A nanobody against a STAS domain-containing protein

A phenylalanine sits on a helix in the middle of this site, with acidic side chains and an arginine around it and a stretch of beta strand alongside. The target is a STAS domain-containing protein from an unclassified Embleya, and the binder is a nanobody of 113 residues. All structures and binding effects described here come from computation, with nothing measured at the bench.

Target sequence: MYSCPSFTVTTVLAASSAVITVSGEIDVDAVPELEFALDRCLDQRSGVIRLDLGAVRFCDCAGLSALLRARLRAYGLGSTLLLHDVPPAVARLLTLTETDELFERRVAAA

Starting nanobody: DVQLQASGGGSVQAGGSLRLSCVASQNIFIFDFMGWYRQVPGSQRERVALIGRRRIWYAGSVEGRFTISRDNAKNSIYLQMNNLKPEDSAVYYCRANGSGDYWGQGTQVTVSS

Residues are numbered sequentially along each chain, without an antibody numbering scheme. In the starting model, the binder's Phe33, Leu50, Arg55 and Trp57 gather around that phenylalanine, the target's Phe36. The binder's Asp32 forms a salt bridge with the target's Arg40, while several binder arginines pair with the target's Glu33, Glu35, Asp39 and Asp43. CDR3 hydrogen bonds to the target strand at Val9 and Thr11. Each design carries a mutation in the binder and is compared with the parent, the best design up to that point.

R53N, in CDR2, scores above the starting design. The binder's Arg53 forms a salt bridge with the target's Asp43, but it also lies against the target's Arg40, bringing positive charges together. Asparagine is shorter and neutral, and it only grazes either residue. Relief of that repulsion plausibly outweighs the lost salt bridge and the loss of packing between the binder's Leu50 and the target's Pro32. This design becomes the parent.

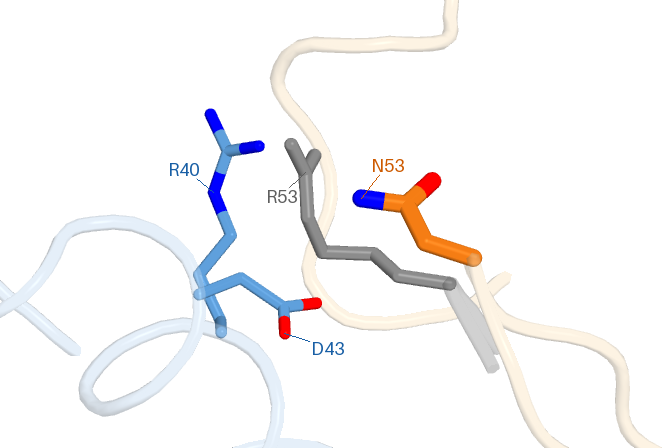
R53N beside the target's Arg40 and Asp43, with the old side chain in gray, the new one in orange and target residues in blue. The close-ups each come from a single predicted structure, whose polar contacts are dashed; the text follows the consensus of the predictions, so the two can differ.

F33W, in CDR1, ranks far worse than the parent. Tryptophan packs against the target's Glu33 and Phe36, as the phenylalanine does. Nearby, however, the binder's Phe29 loses its backbone hydrogen bond to the target's Arg40, and the binder's Asp32 comes away from the target's Ala37. The larger ring may displace the loop, and a new hydrogen bond from the binder's Arg45 to the backbone of the target's Ser3 does not appear to compensate.

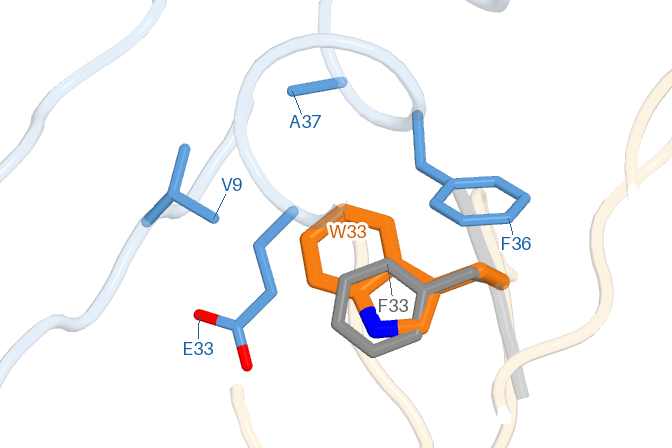
F33W with the target's Val9, Glu33, Phe36 and Ala37.

With G52D, in CDR2, the nanobody is much less likely to bind, by the model. The parent's Gly52 makes only glancing contact with the target's Phe36. The aspartate version yields no reliable pose, so its contacts cannot be read. One possibility is that a charged side chain has neither room nor a partner so near the aromatic ring.

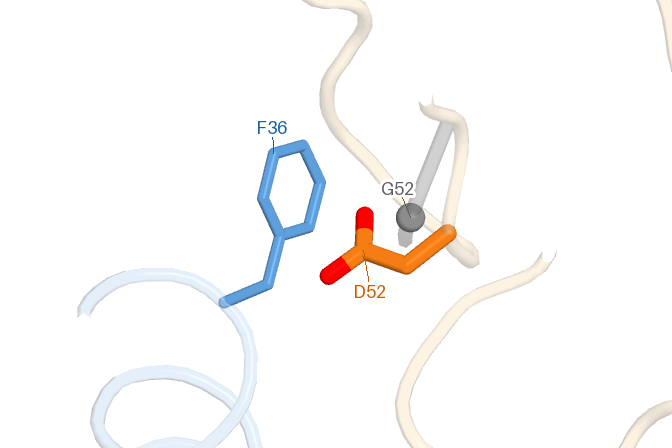
G52D near the target's Phe36.

F29Y scores level with the parent and is not kept. This CDR1 residue hydrogen bonds to the target's Arg40 through its backbone, and tyrosine does the same. The added hydroxyl finds no partner on the target.

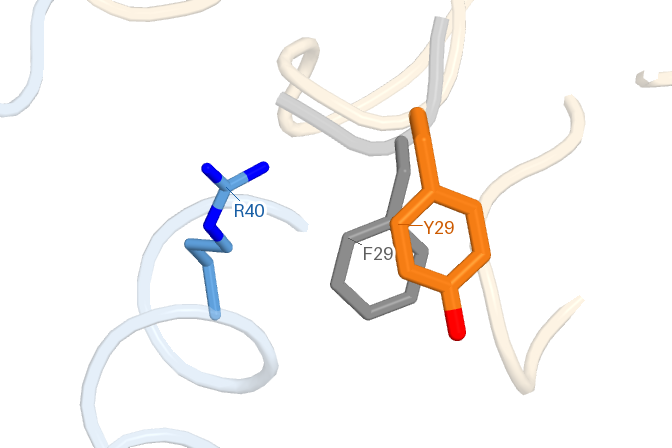
F29Y and the target's Arg40.

L50M leaves the ranking essentially unchanged. In CDR2, the parent's Leu50 rests on the target's Phe36, and the longer, more flexible methionine reaches the target's Pro32 and Glu33 as well. The wider contact brings no predicted gain, so leucine stays.

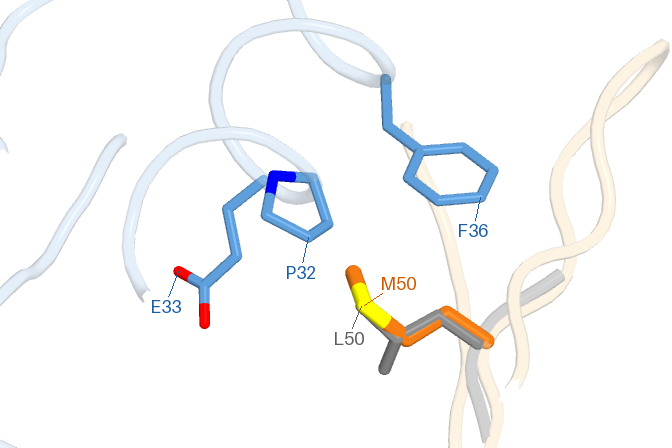
L50M with the target's Pro32, Glu33 and Phe36.

I30V, in CDR1, ranks about even with the parent. Valine is a methylene group smaller than isoleucine and keeps the same backbone hydrogen bond to the target's Arg40. Trimming the side chain leaves that contact alone, and the parent is unchanged.

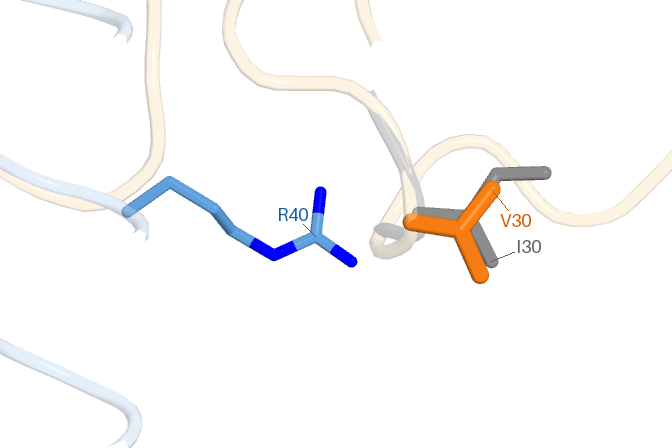
I30V next to the target's Arg40.

F31I scores below the parent and is dropped. Both phenylalanine and isoleucine at this CDR1 position only brush the target's Arg40, so the contacts do not explain the decline. The ring might help support the shape of the loop, but that is conjecture.

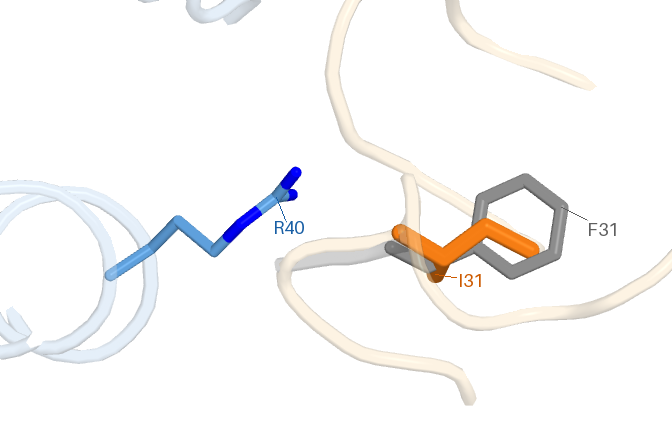
F31I and the target's Arg40.

N97F, in CDR3, falls far below the parent in score. The binder's Asn97 packs against the target's Val9 and hydrogen bonds to its backbone. With phenylalanine there, the model cannot place the nanobody with confidence. A rigid ring with no hydrogen-bond donor is probably a poor match for the exposed polar groups of a strand.

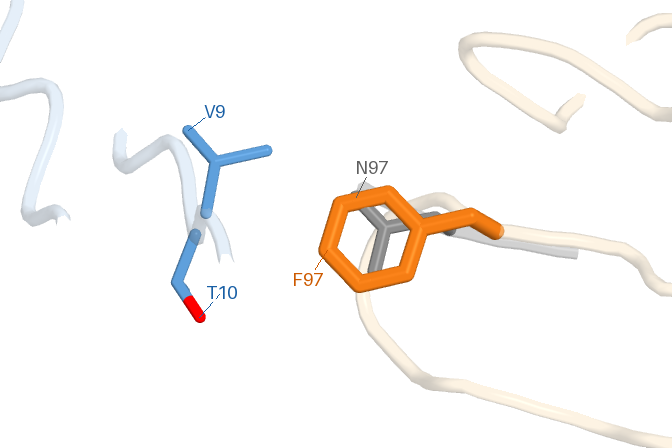
N97F at the target's Val9 and Thr10.

N97K makes the nanobody much more likely to bind, by the model. Lysine retains the hydrogen bond to the backbone of the target's Val9 and adds one to the target's Thr10, although the packing on Val9 goes. Elsewhere, the binder's Asp32 now packs on the target's Phe36. There are losses too: the binder's Tyr37 and Arg47 give up their hydrogen bond and salt bridge, respectively, to the target's Glu33, and the binder's Gly98 no longer pairs with the backbone of the target's Thr11.

Since lysine is long, size alone is unlikely to be the trouble with phenylalanine here. A flexible chain ending in a donor seems to suit the strand, and its positive charge may also be welcome on this acidic surface. The parent is now R53N/N97K.

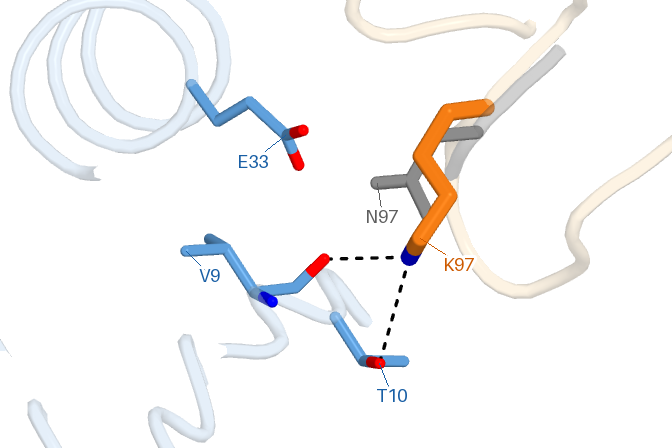
N97K with the target's Val9, Thr10 and Glu33.

F33E ranks far worse than this parent. The binder's Phe33 lies against the target's Glu33 and Phe36, whereas the glutamate design has no dependable pose. The mutation removes an aromatic partner for Phe36 and would put a negative charge near the target's Glu33, either of which could account for the result.

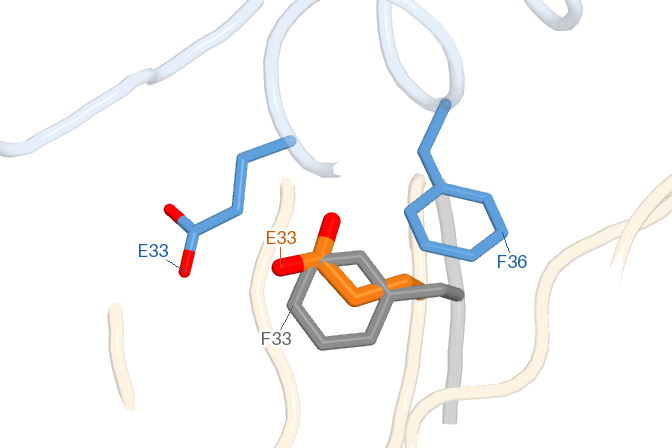
F33E near the target's Glu33 and Phe36.

F33L scores below the parent. Leucine still packs against the target's Glu33 and Phe36, but the neighboring binder residue Asp32 loses touch with Phe36, while the binder's Tyr37 picks up the target's Tyr2. The decline is milder than with glutamate, which suggests that a hydrophobic side chain does part of the job and that the flat ring fits better. Phe33 stays.

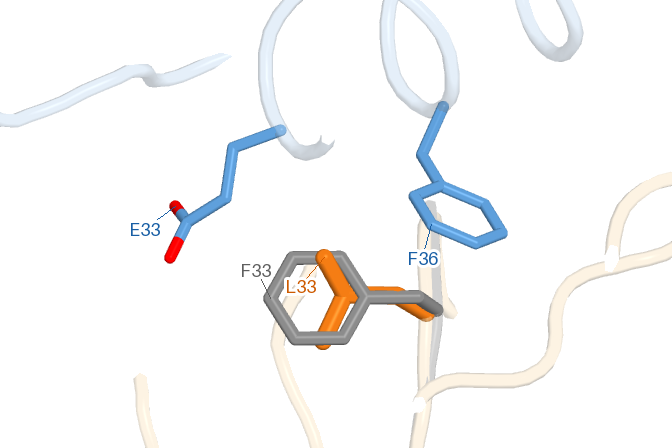
F33L against the target's Glu33 and Phe36.

For I30L, the score is about that of the parent. Leucine moves the branch point of the side chain, and the backbone hydrogen bond to the target's Arg40 persists. As with valine, there is no gain to carry forward.

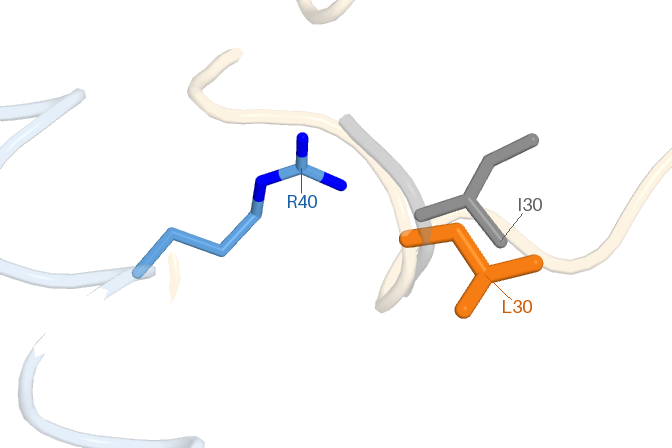
I30L beside the target's Arg40.

G52S ranks far below the parent. Serine packs on the target's Phe36, which glycine hardly reaches. The binder's Arg47 regains its salt bridge with the target's Glu33, and the binder's Leu50 returns to the target's Pro32. But the binder's Asp32 loses its hydrogen bond to the target's Thr11 and its packing on Phe36 and Ala37. Even a small neutral side chain appears to shift how the nanobody sits. Taken with the aspartate result, this suggests that position 52 needs to leave space for the target's ring, or needs the backbone freedom of glycine.

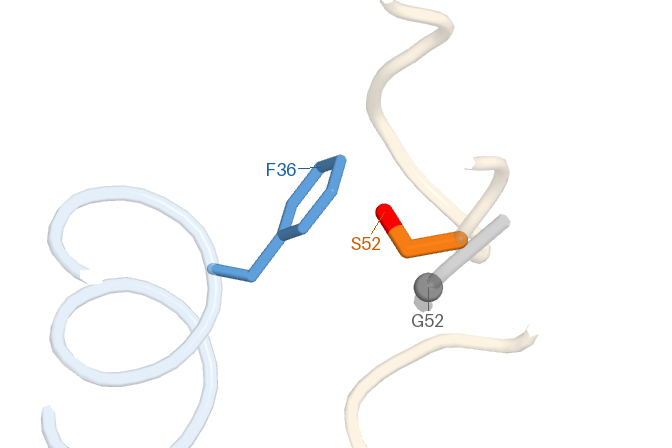
G52S at the target's Phe36.

With I30D, the model finds the nanobody about as likely to bind as the parent. Aspartate could in principle pair with the target's Arg40, but no salt bridge appears, only the same backbone hydrogen bond that isoleucine makes. The mutation is not kept.

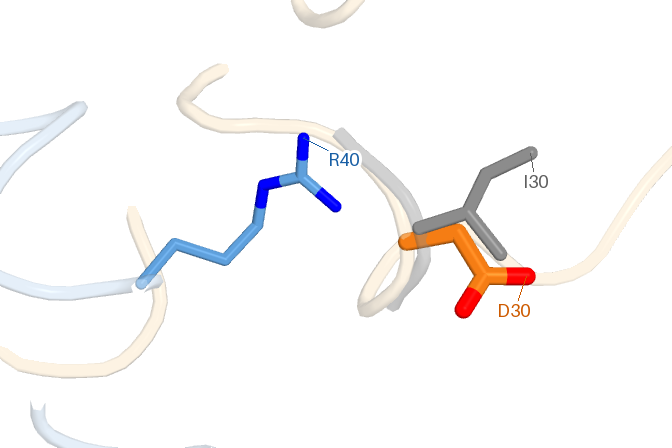
I30D and the target's Arg40.

I30S scores neither above nor below the parent to any real degree. Serine preserves the backbone hydrogen bond to the target's Arg40, and the binder's Gln44 gains contact with the target's Ser3 without apparent benefit. Hydrophobic, acidic and small polar residues all fare alike at position 30, as expected if the backbone does the work. Isoleucine remains.

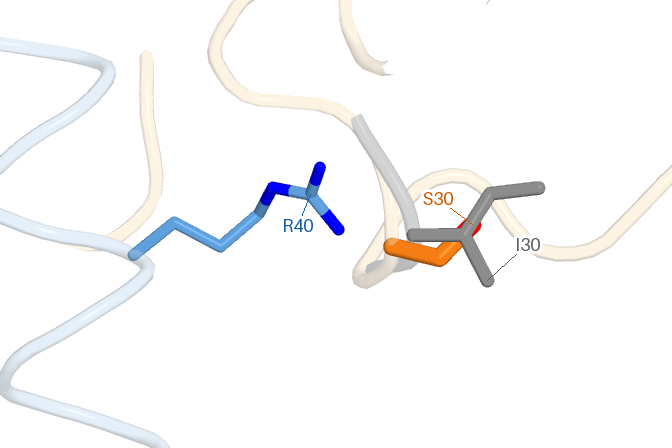
I30S next to the target's Arg40.

F33G leaves the nanobody much less likely to bind, by the model. Glycine makes no lasting contact with the target, so the packing on the target's Glu33 and Phe36 disappears, and the binder's Trp57 also lifts off Phe36. New contacts from the binder's Gln44 to the target's Ser3 and from the binder's Arg54 to the target's Asp43 do not rescue it. Removing the ring seems to loosen the whole aromatic cluster, and the parent stands.

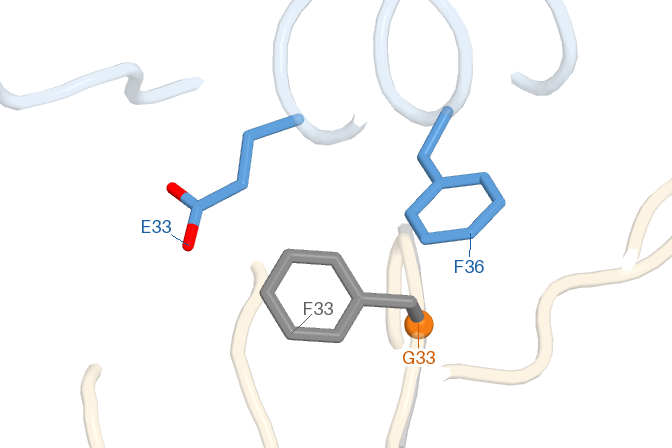
F33G with the target's Glu33 and Phe36.

The best design overall is R53N/N97K, which ranks far better than the starting nanobody and has a confidently predicted interface.

Final nanobody: DVQLQASGGGSVQAGGSLRLSCVASQNIFIFDFMGWYRQVPGSQRERVALIGNRRIWYAGSVEGRFTISRDNAKNSIYLQMNNLKPEDSAVYYCRAKGSGDYWGQGTQVTVSS

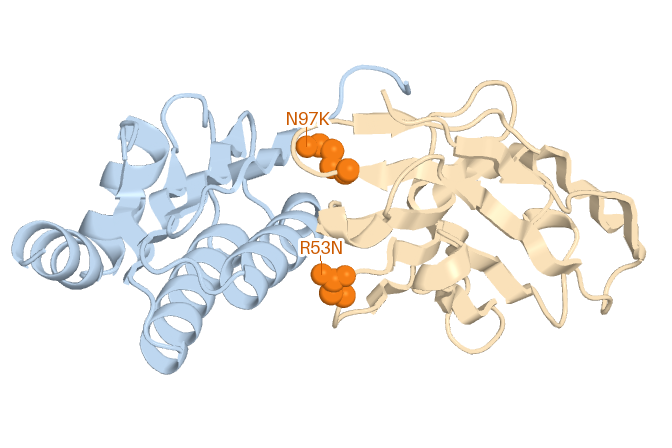
The final complex, with the target in pale blue, the binder in pale orange and the side chains changed by R53N/N97K as orange spheres.

The predictions favor a binder that fits closely around the target's Phe36. Binder position 33 does best as phenylalanine, with larger, smaller and acidic replacements all ranking worse, and position 52 does best as glycine. Leu50 and Trp57 complete this hydrophobic cluster, and methionine serves about equally at 50. Along the target's Val9 and Thr10, the model prefers a flexible hydrogen-bond donor, lysine, at binder position 97 and disfavors phenylalanine.

In the final model, the binder's Asp32 pairs with the target's Arg40 and hydrogen bonds to its Thr11, while the binder's Arg54, Arg55 and Arg95 meet the target's acidic residues. These binder positions are never mutated, so their importance is inferred from contacts alone. Positive charge is best avoided at binder position 53, beside the target's Arg40, where neutral asparagine scores higher. Binder position 30 accepts varied side chains and 29 accepts tyrosine, while Phe31 is better left in place despite its slight contact with the target.